Minibinder variants against an SRPBCC domain-containing protein

The target was an SRPBCC domain-containing protein from Eubacteriales.

Target sequence: MAYAEKTVFIERQVTEVFQFVLDGENNKLWRPTVKDIKRMEDKPVGVGTVFIQGMNGPNGMRINADYEIIECDMDKKIVFKVLNGPSLPIGTFSFETQDKGTKVTFSMNEASVIDPARDHHLQKVVDALTGLKEYLESRE

Starting binder sequence: VSRRERVVEIPFRSLSGRDLVYRFTIRDGEIESIDAADFEADPDSPDARRLMRKIEERLRREQ

All structures and outcomes here came from computed predictions of the interface, not from measurements.

Note on A36R+A41S: predicted binding went down relative to the starting design. In the binder loop after strand 3, Ala36 had only grazed the target, whereas Arg36 hydrogen-bonded to target Asn64 and Ser87 and formed a salt bridge with Glu110. It also sat near the target's Arg118, where repulsion may have offset those gains. Binder Ser41 bonded to target His121 and Lys124 but lost alanine's contact with Val125. Neither mutation could be blamed alone.

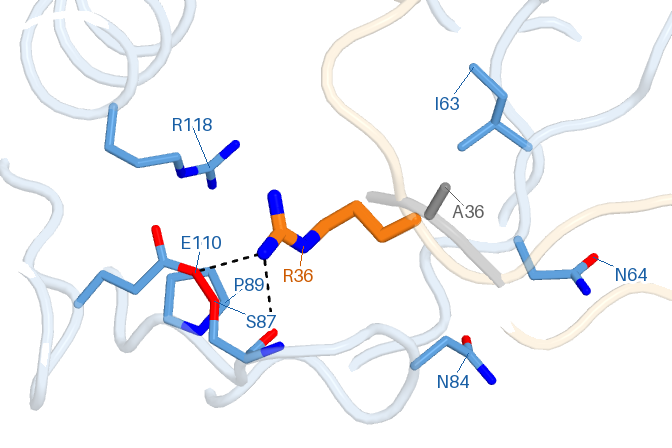
A36R with target Asn64, Ser87, Glu110 and Arg118; the old side chain is gray, the new one orange and target residues blue. Only one of the repeated predictions is pictured each time, with dashes for its possible hydrogen bonds; some don't hold up in repeat predictions, and the text doesn't count them.

D38E+E40L was expected to leave binding about as it was. In the same loop, Glu38 formed a salt bridge with target Arg118, while Leu40 gave up glutamate's bridge to target Arg31 and lay against Met55 and Ile63. Gains and losses may have cancelled, and the starting design remained the running best.

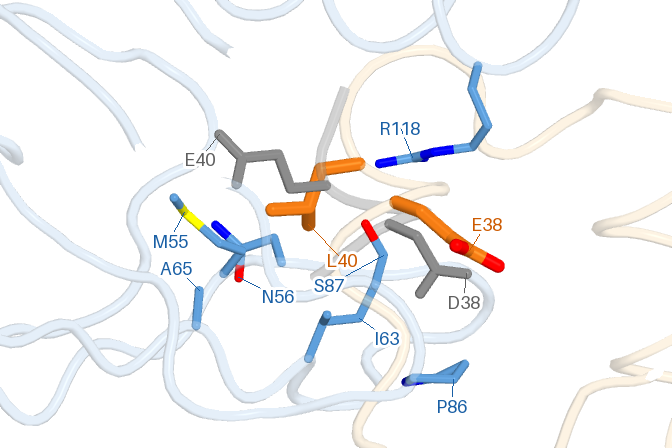
D38E+E40L with target Met55, Ile63, Ser87 and Arg118.

Here is what F39A did to this binder: it sharply lowered predicted affinity. The loop's Phe39 had only brushed target Ile63 and His121, and alanine made no lasting contact. So little contact hardly explained the drop, though the ring may have helped shape the loop.

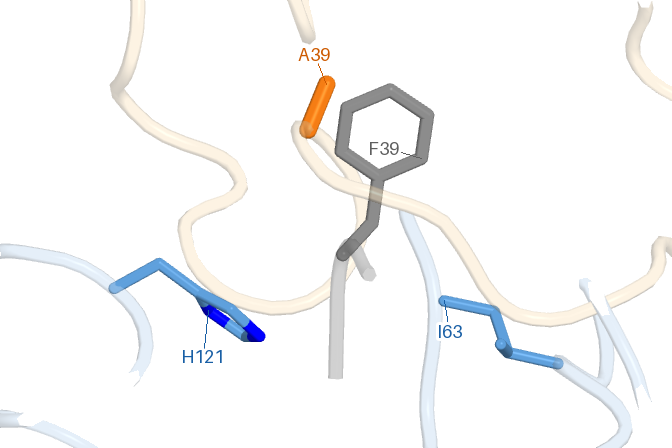
F39A with target Ile63 and His121.

Given L20I, the binder was predicted to bind the target worse. Both side chains rested on target Pro86 from binder strand 2, so the contacts did not explain the preference for leucine.

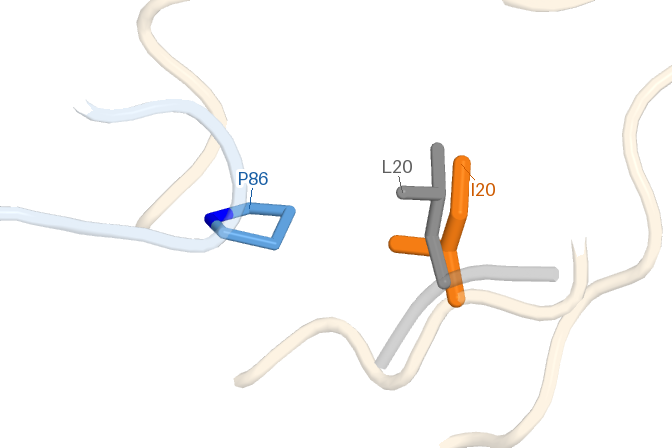
L20I with target Pro86.

A41D was a gain for predicted binding and became the running best. The loop's Ala41 had leaned on target Lys124 and Val125; aspartate stayed against Lys124 and added a hydrogen bond to His121. A negative charge plausibly suited this helical stretch of the target, which carries Arg118 and Lys124. Binder Asp38 also gained a salt bridge with target Arg118, and binder Ala36 a backbone hydrogen bond with target Asn64, although binder Glu40 lost its bridge to target Arg31.

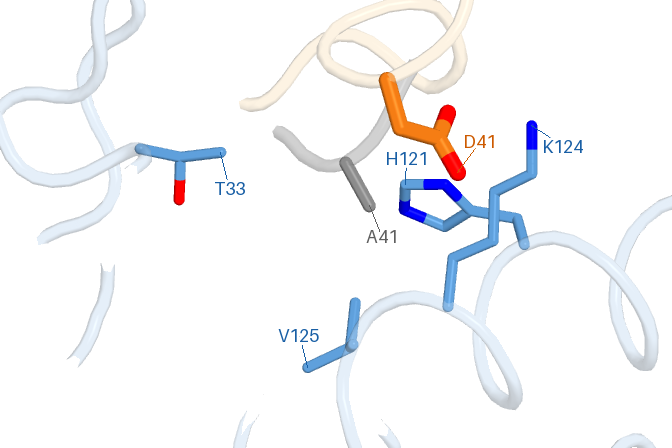
A41D with target Thr33, His121, Lys124 and Val125.

The F39L variant looked, as modelled, like a worse binder than the running best. Binder Phe39 had by now settled against target Pro58 and Met61, while leucine merely skimmed Ile63. The salt bridge from binder Asp38 to target Arg118 also disappeared. Together with F39A, this suggested that the position needed the ring's size or flat shape.

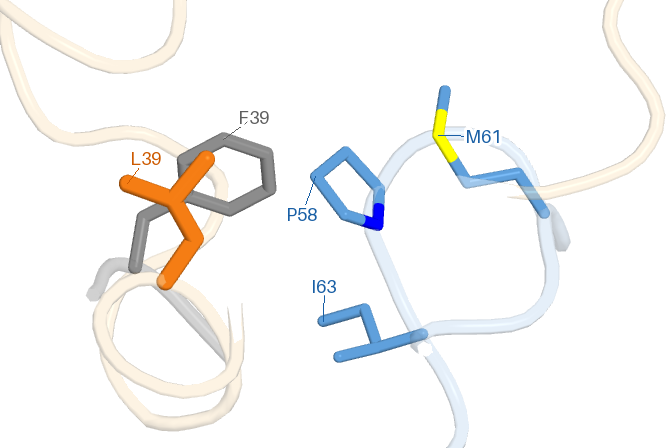
F39L with target Pro58, Met61 and Ile63.

Note on V21T+I31P: computed binding went down. Binder position 21, in strand 2, hardly reached target Pro86 before or after, and position 31, in strand 3, stayed against target Met61. Proline lacks a backbone NH and may have disturbed the strand, but its effect was not separated from the threonine's.

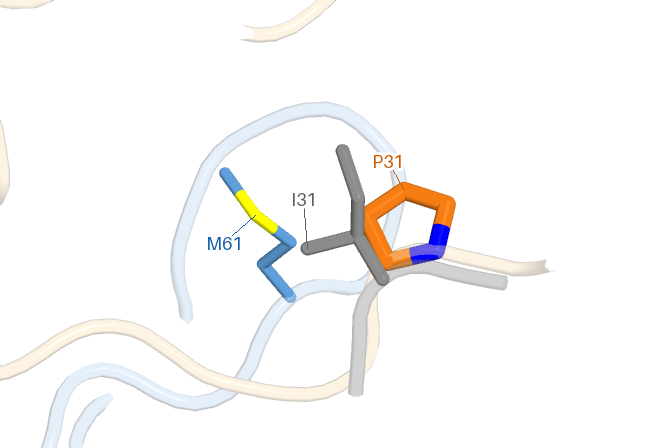
I31P with target Met61.

E40L was expected to weaken binding of the A41D design. Binder Glu40 had rested on target His121, and leucine instead met Met55 and Ile63. Despite that hydrophobic match, backbone hydrogen bonds from binder Glu32 and Ala36 to target Arg62 and Asn64 were lost, which may have been the greater cost in this background.

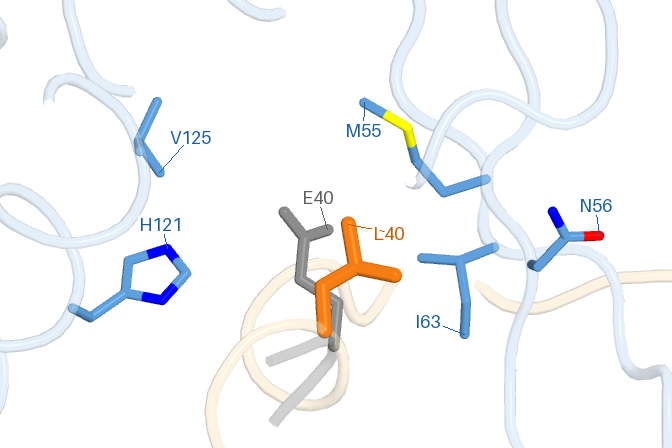
E40L with target Met55, Ile63 and His121.

Here is what R18T did: it lowered predicted affinity. On binder strand 2, Arg18 had lain against target Val113 and Arg118, while the shorter threonine touched Asp115 instead. Backbone bonds from binder Glu32 and Ala36 again disappeared. Arginine's reach seemed to be worth more than relief from the nearby like charge.

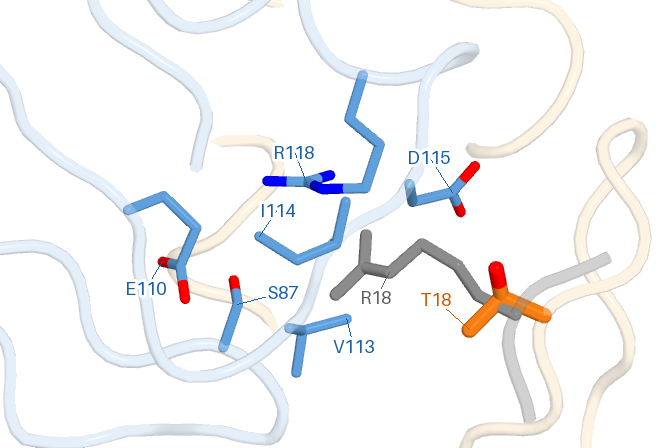
R18T with target Val113, Asp115 and Arg118.

With D35H, the binder was predicted to bind far worse. Asp35, on binder strand 3, had hydrogen-bonded to target Asn64 and sat against Asn84. The variant could not be placed reliably on the target, so its contacts were unknown; the bulkier ring may not have fitted beside these asparagines.

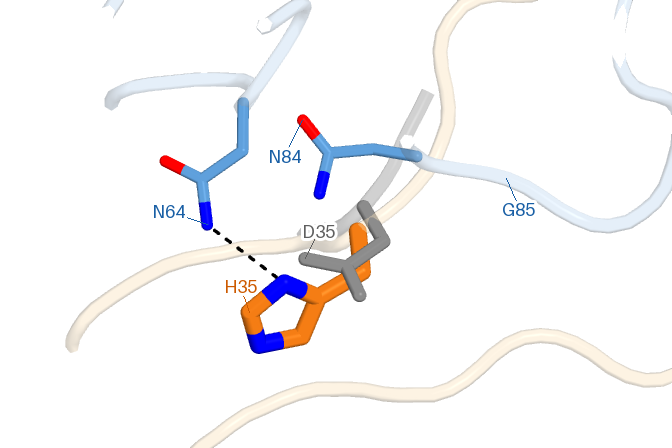
D35H with target Asn64, Asn84 and Gly85.

R18Q+I34V was a loss for modelled binding. Binder Gln18 made only glancing contact around target Val113, where arginine had packed. On strand 3, Val34 preserved isoleucine's packing against target Met61 and Ile63 and its backbone bonds with Arg62 and Asn64. That pointed toward position 18 as the cause without proving it.

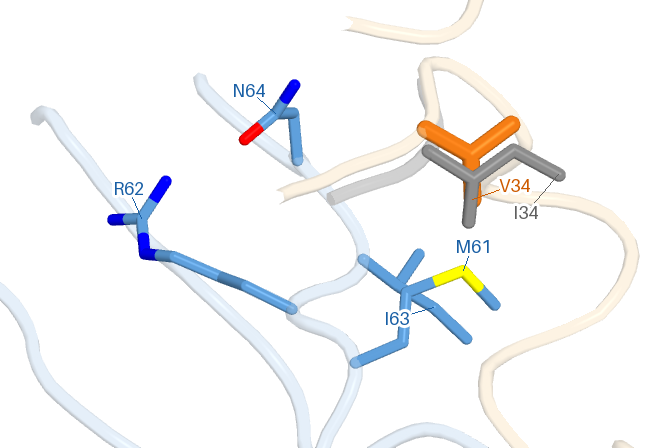
I34V with target Met61, Arg62, Ile63 and Asn64.

The E40P variant looked like a much worse binder than the running best in the prediction. Unlike Glu40, which had touched target His121, proline held no stable contact. Binder Ala36, Ala37 and Pro43 also lost contacts with target Asn64, Ile63 and Pro58, respectively, suggesting that the constrained backbone had distorted the loop.

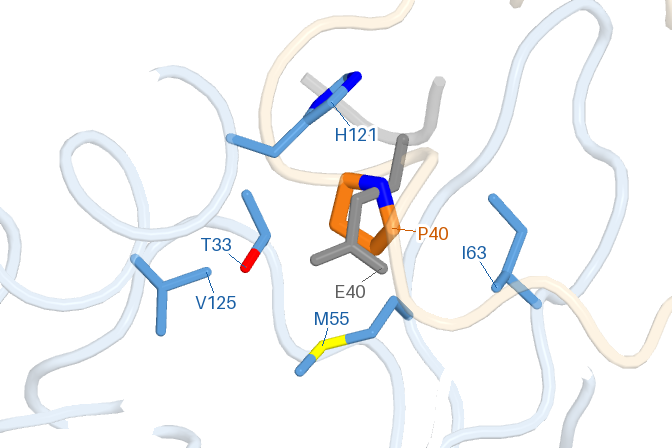
E40P with target Thr33, Met55, Ile63 and His121.

I34V+A36G was expected to improve binding, and both mutations joined A41D in the running best. Binder Val34 kept the contacts isoleucine had made. Gly36 gave up alanine's packing against target Asn84 but formed backbone hydrogen bonds with Gly85 as well as Asn64. Lacking a side chain, glycine may have let the loop lie closer to the target, although this variant did not separate the two mutations.

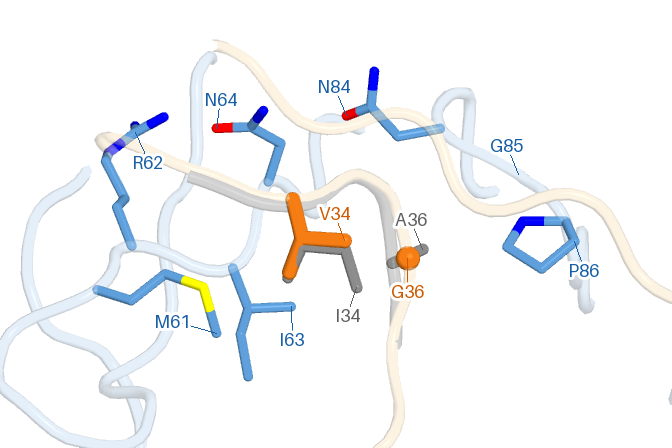
I34V+A36G with target Met61, Ile63, Asn64, Asn84 and Gly85.

Here is what E40L did to this updated binder: it raised predicted affinity, and it was carried forward. Glu40 had been resting on target Thr33 and Met55, whereas leucine only grazed Pro58, Met61 and Ile63. The benefit may have been indirect: binder Asp38 gained a hydrogen bond to target His121, binder Asp42 a salt bridge with target Lys124, and binder Met52 contact with target Pro58, though the bond to target Gly85 was lost. The same mutation had hurt before I34V+A36G, so its value depended on the surrounding sequence.

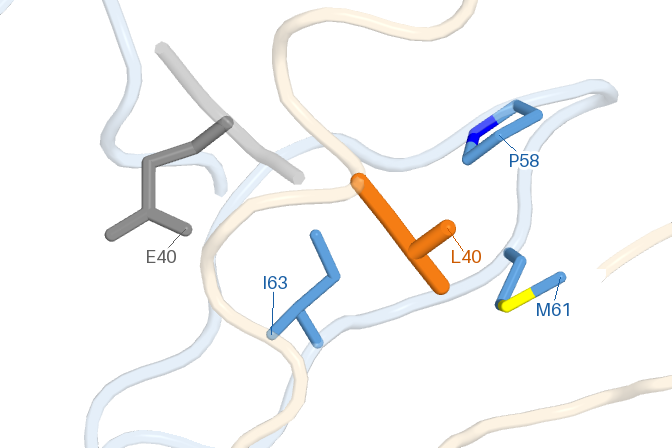
E40L with target Pro58, Met61 and Ile63, the old binder overlaid on the new pose.

Given G36A, the binder was predicted to bind the target far worse. Gly36's backbone bond to target Asn64 gave way to faint contacts, and the interactions just gained by binder Asp38, Asp42 and Met52 vanished. This reversal isolated the importance of glycine in this background, where even a methyl group seemed to displace the loop.

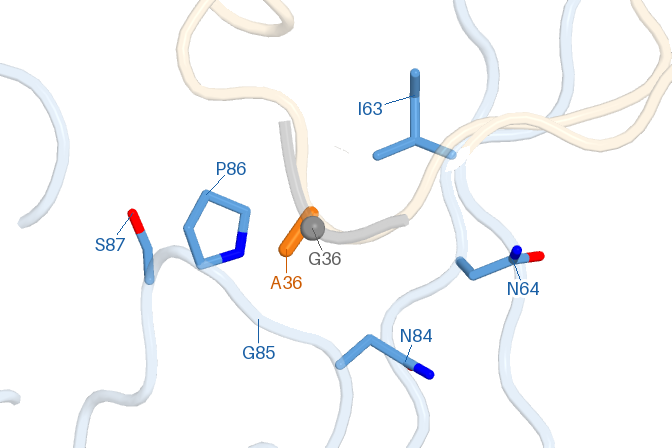
G36A with target Ile63, Asn64, Asn84 and Gly85.

L40I was a loss for predicted binding. Isoleucine sat more firmly against target Pro58 and Ile63 than leucine had, yet binder Asp38, Asp42 and Met52 lost those same interactions. Branching next to the backbone may have shifted the loop, improving local packing at the expense of other contacts.

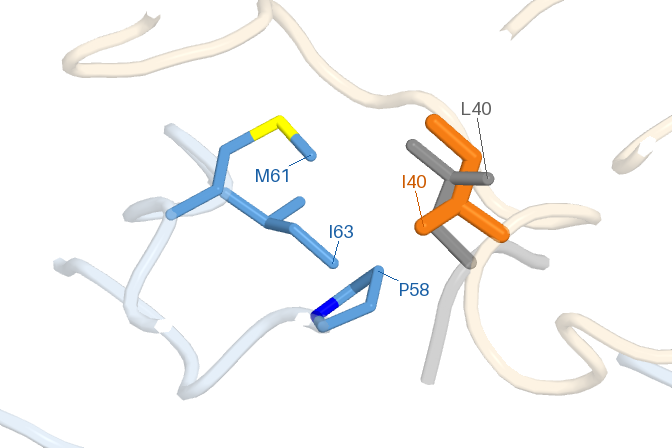
L40I with target Pro58, Met61 and Ile63.

The R18N variant looked, by computation, like a far worse binder than the running best. Arg18 had packed against target Val113, which asparagine scarcely reached, and binder Asp42 lost its salt bridge with target Lys124. As with threonine and glutamine, a shorter, neutral side chain appeared to be a poor substitute.

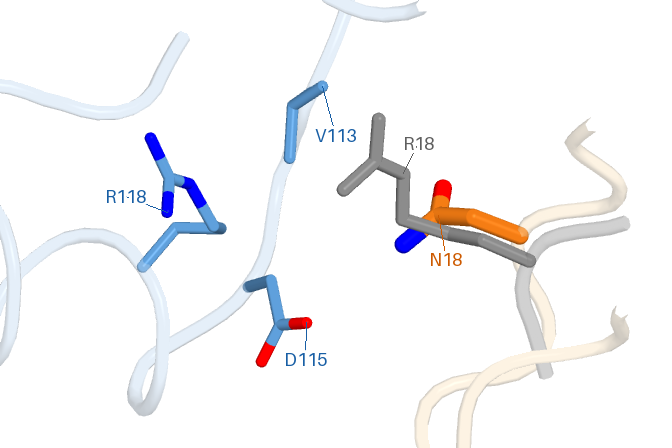
R18N with target Val113, Asp115 and Arg118.

Note on M52E: predicted binding went down steeply. From the binder's helix, Met52 had covered target Pro58 and Met61. Glutamate replaced that packing with a hydrogen bond to target Asn59, probably a poor exchange beside a nonpolar patch.

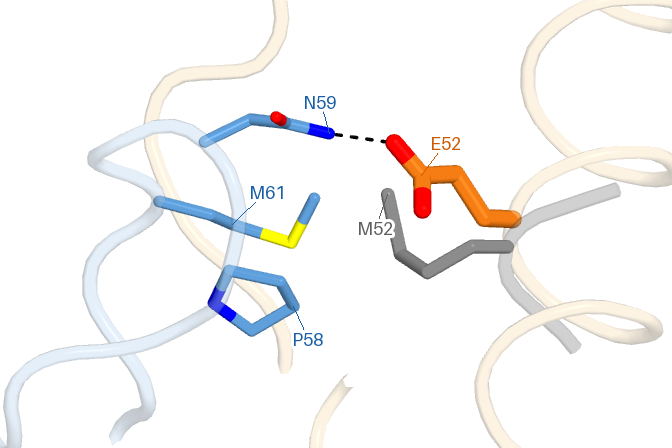
M52E with target Pro58, Asn59 and Met61.

The best design overall carried I34V+A36G+E40L+A41D. It was predicted to bind far better than the starting design, and its interface was modelled with confidence.

Final binder sequence: VSRRERVVEIPFRSLSGRDLVYRFTIRDGEIESVDGADFLDDPDSPDARRLMRKIEERLRREQ

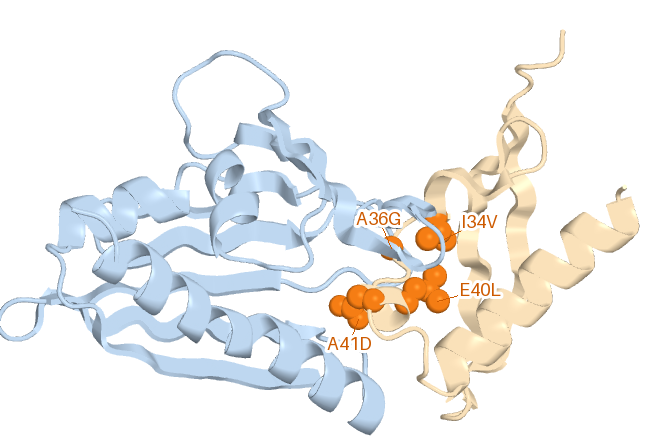
The final complex, with the target pale blue, the binder pale orange and side chains that differ from the start as orange spheres.

The predictions favored a binder whose strand 3 and following loop paired with the backbone of target Arg62 and Asn64 through Glu32, Val34 and Gly36, with binder Ser33 and Asp35 also bonding to Asn64. Nonpolar side chains flanked this pairing: binder Ile31, Val34 and Met52 covered the target's Pro58, Met61 and Ile63 patch, and binder Leu20 and Tyr22 covered target Pro86. Acidic binder residues at 38, 41 and 42 suited target Arg118, His121 and Lys124.

Within the binder, the predictions also favored a long arginine at 18, an aromatic ring at 39 and glycine at 36, with leucine at 40 helping only once I34V+A36G was present. They argued most strongly against histidine at 35, a return to alanine at 36, alanine at 39, proline at 40, asparagine at 18 and glutamate at 52. Even exchanging leucine for isoleucine at 20 or 40 was disfavored.